A surface that mixes small hydrophobic patches with charged side chains poses a double problem for a binder. Nonpolar groups must be covered closely enough to displace water, while any charge buried along the way needs a partner. This was the situation at a site on a metal-dependent transcriptional regulator from Eubacteriales, where helices, strands and loops met, and the binder was an antibody Fv. All structures and binding outcomes described here were predicted by computation, and none was measured.

The target sequence, possibly one domain of the protein, was: MKLHTSGEDYLEAILIQQNRNGCARSVDVAEFLGVSKASVCRAIRLLREGGFVDMDREKLLRLTKVGLEAARRIYERHCLLTEILIALGVDAETAEEDACRIEHDLSADSFGKIREFWQKRTGETESRSALGPEAAEEFGEPARTTA

The starting Fv was: VH: EVQLQQSGPELVQPGASVKISCKTSGYDFSYFLTHWVKQSHGKSLEWIGGILAAYDFTSYKQSFKDKATLTVDKSSSTAYMELNSLTSEDSAVYYCATALLKYWGQGTLVTVSA VL: DILLTQSPAILSVSPGERVSFSCRASQSVSDNLHWFQQRINGSPRLLIEYTDELASGIPSRFSGSGSGTDFTLTINSVESEDIADYYCQQNYLEIYTFGSGTKLEIK

Here is the predicted structure of the unmutated complex.
């Protein structure tokens, strides 16, 4: 599942870049993730082959319908897990790092149960509604502190 | 190494349904779309739809939305396509494929006759 | 829908000749144009992906070129094993379509 985990990080990065800048370029994804251009090229080729990403004539990256669905789901996991960890008393930087480590490893059932528990506890907004363009504009944005 | 093994030929009556299987191995089934493609005798290939197990995603060509139903069984890495309300126009070879149509199954012949 | 028009419907050539297959898209498909070979009673086989990238295990006599709306598959020196139908396919913006095909015959 190593490629699967890495692929989701790229999809999330593309979503963030699209929301932040109105477009997503491979170089911005490389800078955002702290990886080489060669790594981005390999990942994008695999994501195109998987059906998650398209690239236009100007080399801008575009999420397909399935790519957007995948990106939104992993971004929701990231935001929710970060929020929960902060509420448990983990500092924000550590919470972000730990969320990144955890978000790929949870089954859909386990994450769903965690989300239900947290939403009942807070009674505020769903993590899905927090994935709007504004919430996804910046990866490190502290806007997920509503917990 | 990548293999897609489809179920055998089907001879069915008009109005019936048929379910075709596509058992896969040699790749990460959950994170690659499985596509289904129709080829009527002597005609070109026609994309039916695709399914992704990891996110319960399905997509269909508009003309097939009421004809085909795509499902998966994650535990066996198997994709399925069910065709309903069969007519003679549904007689064709049906393929599964993955990785943007790089790897193909051997095809399943469906023959609809009275 | 994006239409892919292949011409001609049939190519008849002698062994060793160079042959080219034409595919025209009704609108730009970027480089998301792929070529497939299908021998009688066989499954489609990927030859060229993304306009000009030779697929793994495909002989170098095959090549692809083009951009946007006009694409070409070329066999530099035709061999008898190349008798098949050839299809172009595009998947730009999640629209999946195939051309009508060109049949290659060897004289």
């Amino acid at each position: 599942m190593k490629l699967h985990t890495s692929g989701e990080d790229y999809l999330e990065a593309i979503l963030i870049q699209q929301n932040r800048n109105g477009c997503a370029r491979s170089v911005d994804v490389a800078e955002f993730l702290g990886v080489s251009k060669a790594s981005v090229c390999r990942a994008i080729r695999l994501l195109r082959e998987g059906g998650f990403v398209d690239m236009d004539r100007e080399k801008l990256l575009r999420l397909t319908k399935v790519g957007l669905e995948a990106a939104r789901r992993i971004y929701e996991r990231h935001c929710l897990l970060t929020e929960i960890l902060i509420a448990l008393g983990v500092d924000a930087e550590t919470a972000e790092e730990d969320a990144c480590r955890i978000e790929h490893d949870l089954s859909a059932d386990s994450f769903g149960k965690i989300r239900e528990f947290w939403q009942k506890r807070t009674g505020e907004t769903e993590s899905r509604s927090a994935l709007g363009p504004e919430a996804a504009e910046e990866f490190g944005e502290p806007a997920r502190t509503t917990a | 190494e990548v293999q897609l093994q489809q179920s055998g030929p089907e001879l069915v009556q008009p109005g019936a349904s048929v379910k075709i299987s596509c058992k896969t191995s040699g790749y990460d089934f959950s994170y690659f779309l499985t596509h289904w493609v129709k080829q009527s005798h002597g005609k070109s290939l026609e994309w039916i739809g695709g399914i992704l197990a990891a996110y319960d995603f399905t997509s269909y060509k508009q003309s097939f939305k009421d004809k085909a139903t795509l499902t998966v069984d994650k535990s066996s890495s198997t994709a399925y396509m069910e065709l309903n309300s069969l007519t003679s126009e549904d007689s064709a070879v049906y393929y599964c494929a993955t990785a943007l149509l790089k790897y193909w199954g051997q095809g399943t012949l469906v023959t609809v006759s009275a | 829908d994006i239409l892919l028009t292949q011409s001609p419907a049939i190519l008849s050539v002698s062994p060793g000749e160079r042959v080219s297959f034409s595919c025209r898209a009704s609108q730009s498909v970027s480089d998301n144009l792929h070529w497939f070979q299908q021998r009688i009673n066989g499954s489609p086989r990927l030859l060229i992906e993304y306009t000009d990238e030779l697929a793994s295990g495909i002989p170098s006599r095959f090549s692809g070129s083009g951009s946007g709306t006009d694409f070409t598959l070329t066999i530099n020196s035709v061999e008898s094993e190349d008798i098949a139908d050839y299809y172009c396919q595009q998947n730009y913006l999640e629209i999946y379509t195939f051309g009508s095909g060109t049949k290659l015959e060897i004289k």

Numbering runs sequentially along each chain, without an antibody numbering scheme. Binder residues are marked VH or VL, and unmarked residues belong to the target. Each round was built on and compared with the baseline, the best design up to that point.

The first round combined VH Leu100 to Ser with VL Leu93 to Tyr and was predicted to be harmful. VH Leu100 had rested against Arg48 and Glu49, sharing a main-chain hydrogen bond with the latter, while VL Leu93 had lain against Arg62. The variant could not be placed reliably on the target, and neither mutation could be blamed alone.

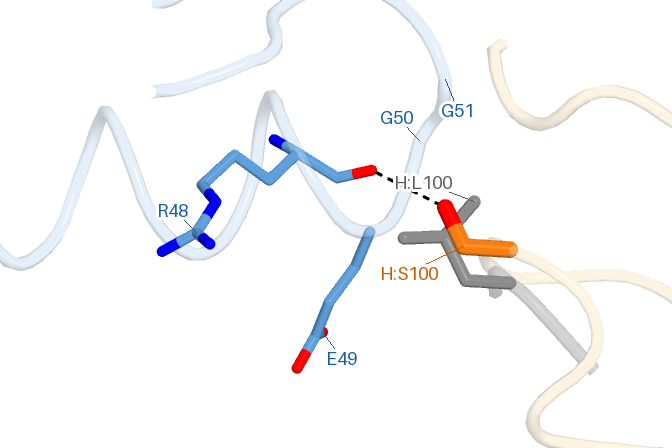
VH Leu100 to Ser beside Arg48 and Glu49, with the old side chain in gray, the new one in orange and target residues in blue. Each close-up shows one of several predicted models, with close polar atoms joined by dashes; the text follows the consensus of the predictions, so the two can differ.

VH Tyr55 to Val was expected to reduce affinity sharply. The tyrosine had packed against Ala70 and Arg73, hydrogen-bonded to Glu8, and used its backbone to bond to Arg73. Valine gave no dependable complex, probably because a short, branched side chain offered neither the ring's surface nor its hydroxyl.

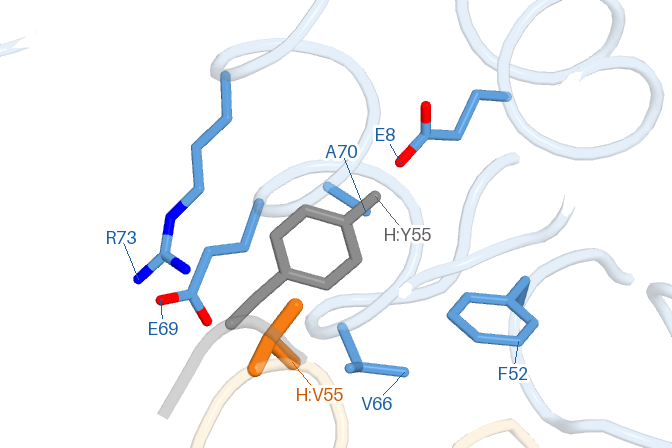
VH Tyr55 to Val with Glu8, Ala70 and Arg73.

Pairing VH Leu33 to Met with VH Leu100 to Gly was predicted to be harmless, though no improvement. The methionine reached Val66, whereas the leucine had covered Gly51. Glycine gave up the packing against Arg48 and Glu49 but kept the main-chain bond to Glu49, suggesting that the VH Leu100 side chain was dispensable in this combination. The baseline stayed unchanged.

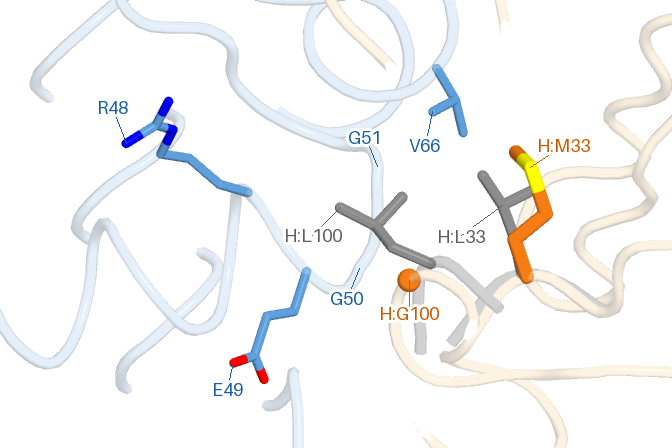
VH Leu33 to Met and VH Leu100 to Gly near Arg48, Glu49, Gly51 and Val66.

Round four, VH Lys102 to Tyr with VL Asn32 to Gln, was predicted to be very harmful. The lysine had formed a salt bridge with Glu49, and the asparagine a hydrogen bond with Asp54. No convincing binding mode remained. Removing the charge or lengthening the amide could each have spoiled a polar pairing.

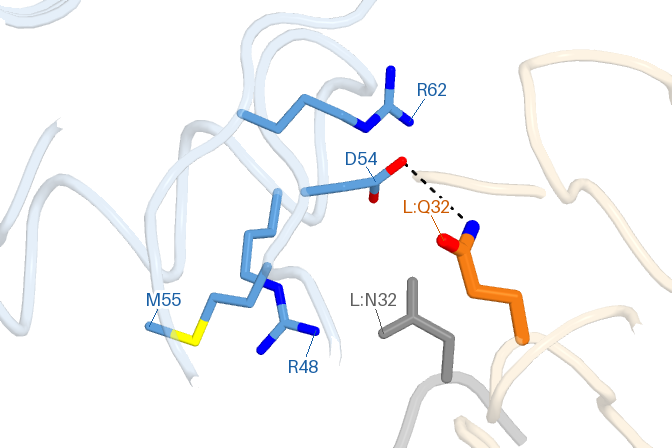
VL Asn32 to Gln near Arg48, Asp54 and Arg62.

VH Leu100 to His together with VL Glu94 to Trp was expected to reduce affinity severely. The leucine had contacted Arg48 and Glu49, and the glutamate had lain along Thr64 and Lys65, hydrogen-bonding to the Lys65 backbone. An indole cannot accept such a bond as a carboxylate does, but with no trustworthy model of the complex, the histidine remained a suspect too.

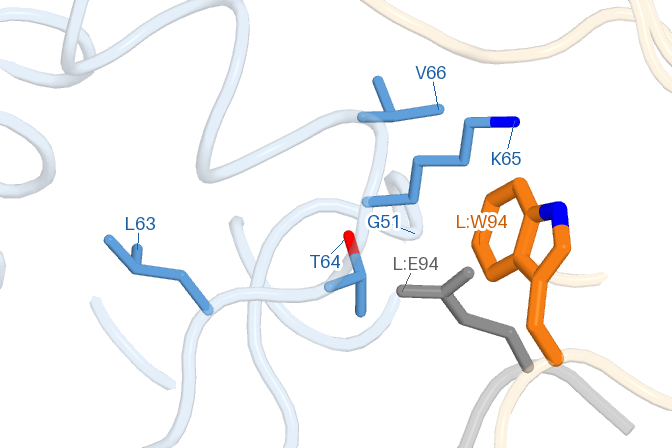
VL Glu94 to Trp beside Thr64, Lys65 and Val66.

For VH Tyr55 to His, a large reduction in affinity was expected. No reliable arrangement replaced the tyrosine's contacts with Glu8, Ala70 and Arg73. Histidine is aromatic and can form hydrogen bonds, but it was presumably too short to reach Glu8 while covering the neighboring helix.

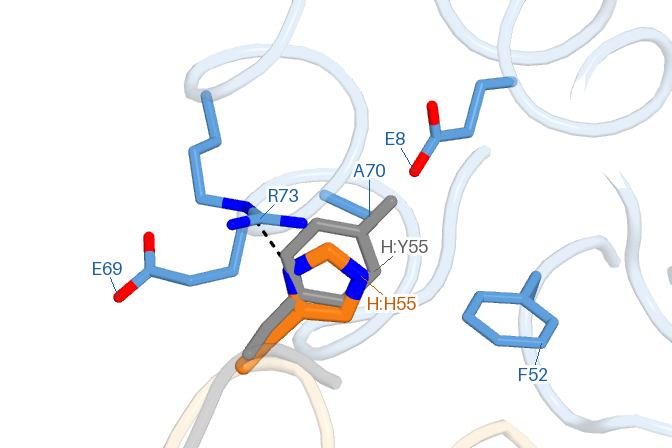
VH Tyr55 to His with Glu8, Ala70 and Arg73.

Round seven introduced VH Leu52 to Lys and VL Leu93 to Gly, a pair predicted to be strongly harmful. The leucines had touched Phe52 and Val66 from VH, and Arg62 from VL, and the variant's position on the target became uncertain. A long, charged side chain may have fitted poorly against the hydrophobic pair, while glycine may have loosened the VL loop.

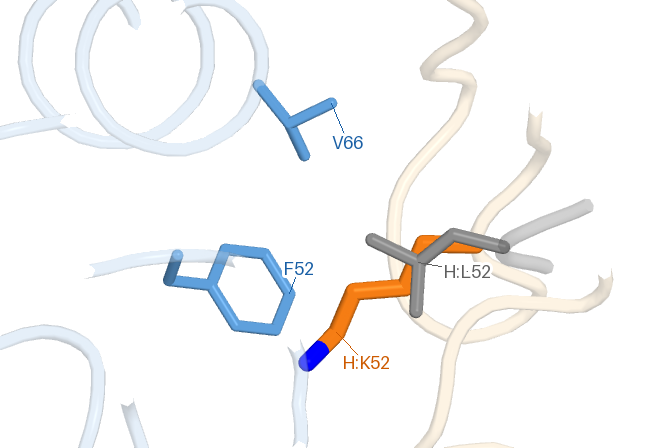
VH Leu52 to Lys facing Phe52 and Val66.

VH Tyr31 to Phe with VH Ala99 to Ile was expected to enhance affinity, and both entered the baseline. The tyrosine had only grazed Glu8 and Phe52, whereas the phenylalanine settled against Gly50 and Phe52, plausibly because it had no hydroxyl to bury. The isoleucine, like the alanine, scarcely reached Glu49. Elsewhere, VH Phe57 gained contact with Glu69, VL Ser30 with Asp56 and VL Tyr92 with Asp54. VH Leu100 lost Arg48 and its main-chain bond to Glu49, and VL Glu94 lost Thr64. The benefit belonged to the pair as a whole.

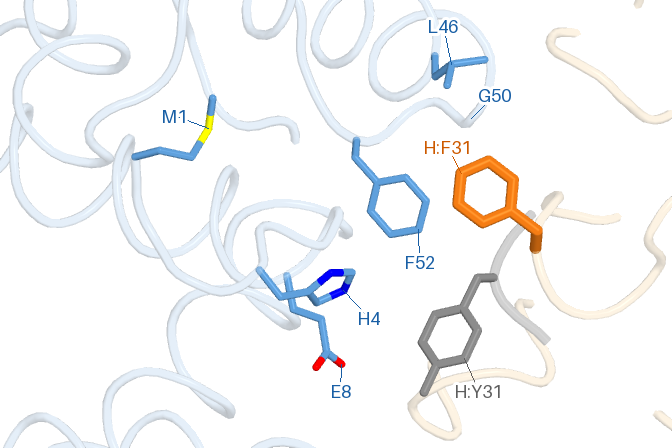
VH Tyr31 to Phe among Glu8, Leu46, Gly50 and Phe52.

On its own, VH Leu52 to Ser was predicted to be helpful and was carried forward. The leucine had packed against Phe52, while the serine merely brushed Val66. The contacts did not explain the gain, although a smaller residue might have left its neighbors room to settle.

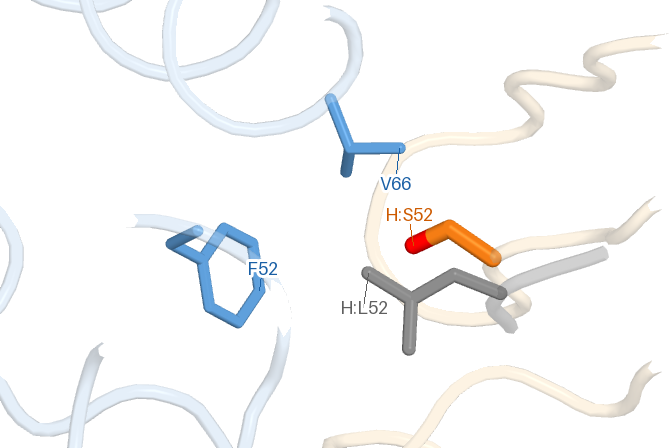
VH Leu52 to Ser near Phe52 and Val66.

Round ten joined VH Phe32 to Glu with VH Tyr55 to Met and was expected to reduce affinity greatly. The phenylalanine had covered Glu49 and Gly50, and the tyrosine by then also touched Leu3 and Phe52. The model no longer settled on a credible complex. Either mutation might have sufficed, since one brought a negative charge toward Glu49 and the other removed the ring and hydroxyl that had served Glu8.

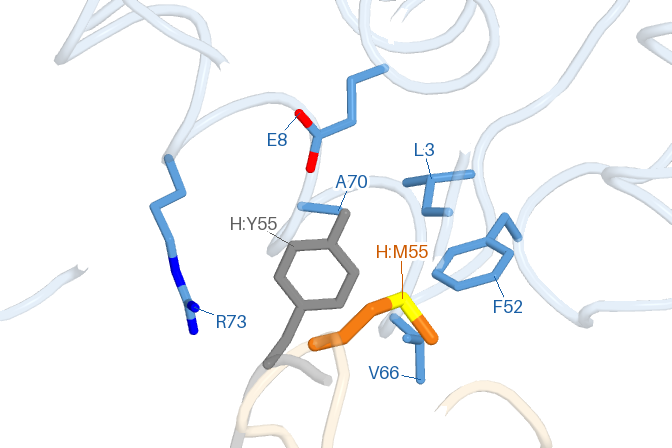
VH Tyr55 to Met, laid onto the earlier design's pose, with Leu3, Glu8, Phe52 and Arg73.

VL Ser30 to Asp and VL Asn32 to His were together predicted to be helpful, and became part of the baseline. The aspartate stayed against Asp56 and traded the serine's hydrogen bond to the Met55 backbone for one to the Arg57 backbone. The histidine preserved the bond to Asp54 and added packing there, as a polar ring can. VH Tyr55 picked up Val66, and VL Glu94 engaged Thr64 and the Lys65 backbone again. These gains apparently outweighed losing the VL Asp31 salt bridge to Arg48 and the VL Tyr92 contacts with Asp54 and Asp56.

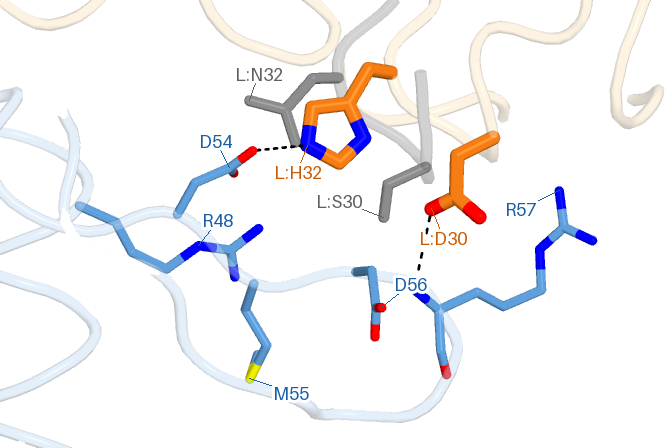
VL Ser30 to Asp and VL Asn32 to His along Asp54, Met55, Asp56 and Arg57.

The combination of VH Ser30 to Asp and VH Ser52 to Ile was predicted to be highly harmful. Neither residue at VH position 30 held a lasting contact. The isoleucine reached Phe52, but VH Phe31 withdrew from Leu3 and Leu46, and VH Tyr55 from Val66. Bulk at VH position 52 may have displaced these rings, consistent with serine's advantage over leucine, though a contribution from the aspartate could not be excluded.

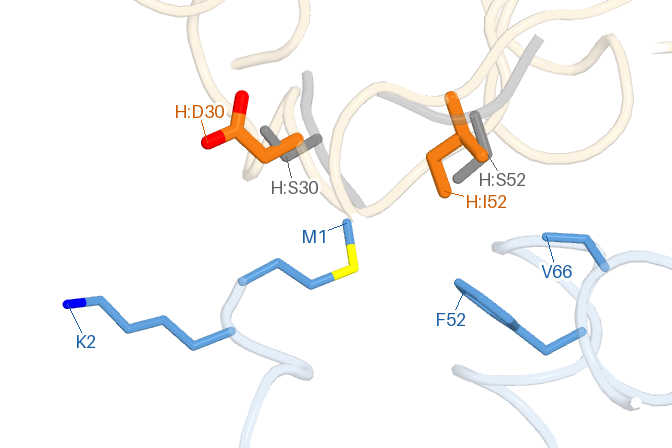
VH Ser30 to Asp and VH Ser52 to Ile with Met1, Lys2, Phe52 and Val66.

VL Thr51 to Ala was expected to leave affinity about the same, and was not retained. Neither side chain engaged the target consistently, and a new hydrogen bond from VL Ser67 to Arg57 brought no evident benefit.

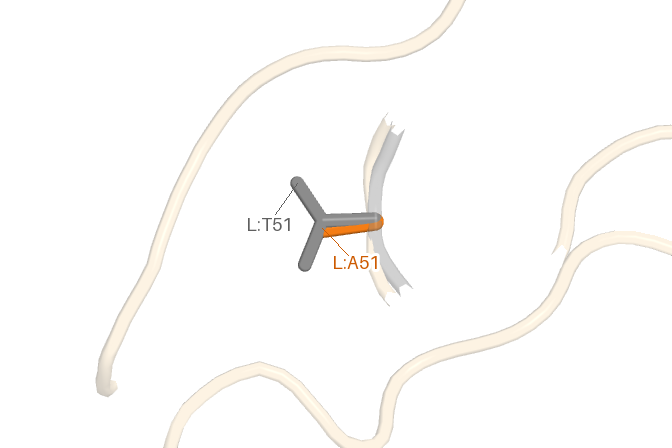
VL Thr51 to Ala, with no target residue close enough to be drawn.

In round fourteen, VH Leu33 to Thr was predicted to be harmful. The leucine had spanned Gly51 and Val66, while the threonine only skimmed Gly50, and a salt bridge gained between VL Asp30 and Arg57 did not compensate. Given the earlier tolerance of methionine, this position seemed to need nonpolar reach.

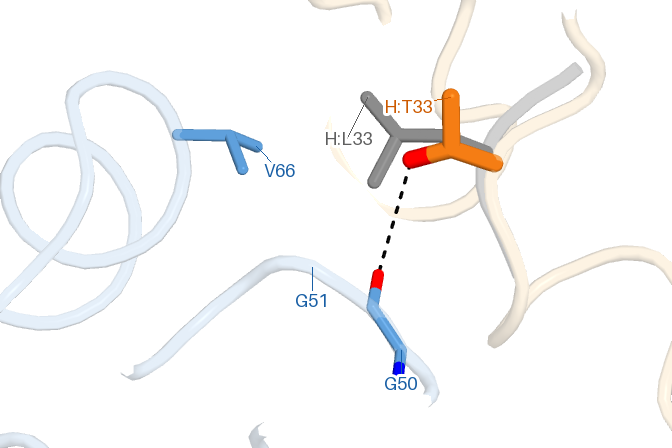
VH Leu33 to Thr near Gly50, Gly51 and Val66.

The triple mutation of VH Ser30 to Leu, VH Leu100 to Pro and VL Glu94 to Asp was expected to enhance affinity, and it became the baseline. The new leucine came just within reach of Leu3, where serine had made no steady contact. Proline gave up packing on Arg48 and only grazed Glu49. Aspartate kept Thr64 and the Lys65 backbone bond, but lost the Lys65 packing and a salt bridge to Arg62. The gain may have arisen indirectly, since VH Leu33 acquired a main-chain bond to Gly50 and packing on Phe52, and VH Tyr55 reached His4. Meanwhile VH Phe31 left Phe52, and VH Tyr55 lost Val66 and its backbone bond to Arg73. No single mutation could be credited.

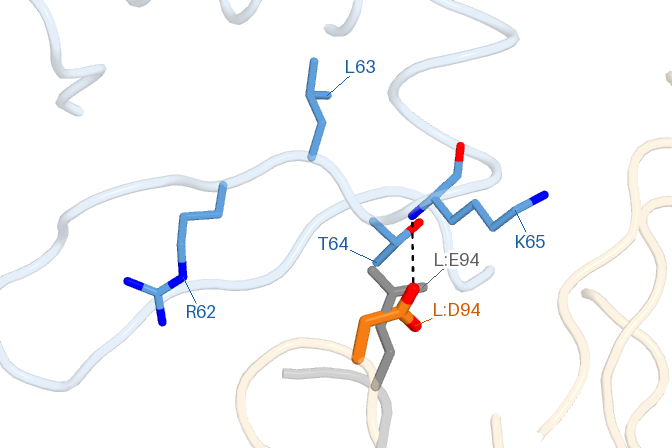
VL Glu94 to Asp with Arg62, Thr64 and Lys65.

VH Phe57 to Val with VH Ile99 to Pro was expected to reduce affinity substantially. The phenylalanine had stretched across Val66, Glu69, Ala70 and Arg73, whereas valine kept only Val66 and Glu69. Proline touched Gly50 and Gly51 in place of Glu49. Although VH Phe31 regained Phe52 and VH Tyr55 its bond to Arg73, the VH Tyr55 contact with His4, the VH Thr58 backbone bond to Lys65 and the VL Tyr50 packing on Arg48 disappeared. Poorer coverage of the helix was a plausible cause, as was a reshaped loop around the proline.

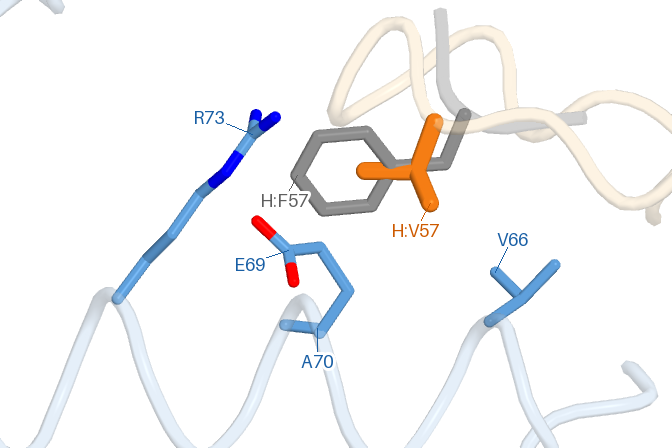
VH Phe57 to Val against Val66, Glu69, Ala70 and Arg73.

Combining VH Phe32 to Leu with VL Asp30 to Trp was predicted to be severely harmful. The phenylalanine had lain over Glu49 and Gly50, while the aspartate had packed against Asp56 and held Arg57 by both charge and backbone hydrogen bonding. No dependable complex emerged, and the missing ring could not be separated from the missing carboxylate as the cause.

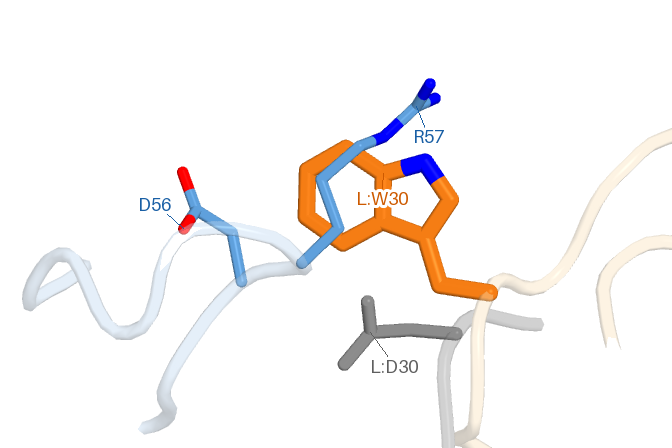
VL Asp30 to Trp beside Asp56 and Arg57.

The best design was therefore the baseline from round fifteen, which had a confidently modelled interface and was expected to bind far better than the starting Fv. It carried Leu30, Phe31, Ser52, Ile99 and Pro100 in VH, and Asp30, His32 and Asp94 in VL.

Its sequence was: VH: EVQLQQSGPELVQPGASVKISCKTSGYDFLFFLTHWVKQSHGKSLEWIGGISAAYDFTSYKQSFKDKATLTVDKSSSTAYMELNSLTSEDSAVYYCATIPLKYWGQGTLVTVSA VL: DILLTQSPAILSVSPGERVSFSCRASQSVDDHLHWFQQRINGSPRLLIEYTDELASGIPSRFSGSGSGTDFTLTINSVESEDIADYYCQQNYLDIYTFGSGTKLEIK

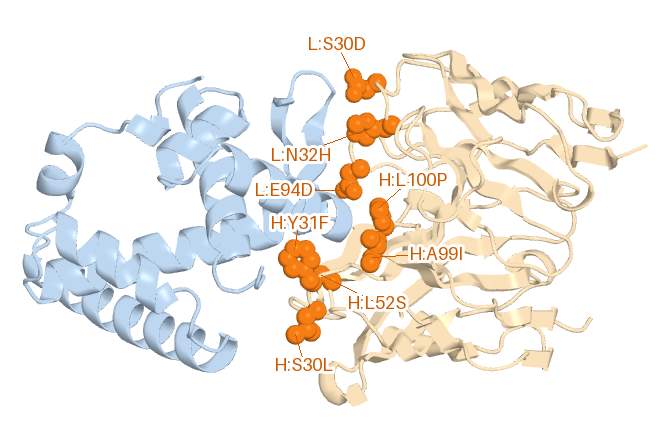
The whole final complex, with the target in pale blue, the binder in pale orange and side chains that differ from the start as orange spheres.

The predictions favored aromatic and nonpolar coverage from VH. The clearest requirement was VH Tyr55, which bonded to Glu8 while packing against Leu3, His4, Phe52, Ala70 and Arg73. VH Phe57 covered the helix from Val66 to Arg73, VH Phe31 nestled against Met1, Leu3, Leu46, Leu47 and Gly50, and VH Phe32 lay over Glu49 and Gly50. VH position 33 suited a long nonpolar side chain reaching toward Gly51 and Val66, whereas VH position 52 did best with a small serine.

From VL, the predictions favored compact polar partners: Asp30 for the target's Arg57, His32 for its Asp54, and Asp94 for its Lys65 backbone, supported by VL Tyr50 on Arg48 and VL Leu93 on Arg62. They argued most directly against replacing VH Tyr55 or shortening VH Leu33 to threonine. With less certainty, because the mutations came in pairs, they also disfavored removing the rings at VH positions 32 and 57, adding bulk or charge at VH position 52, and putting tryptophan in place of the acids at VL positions 30 and 94.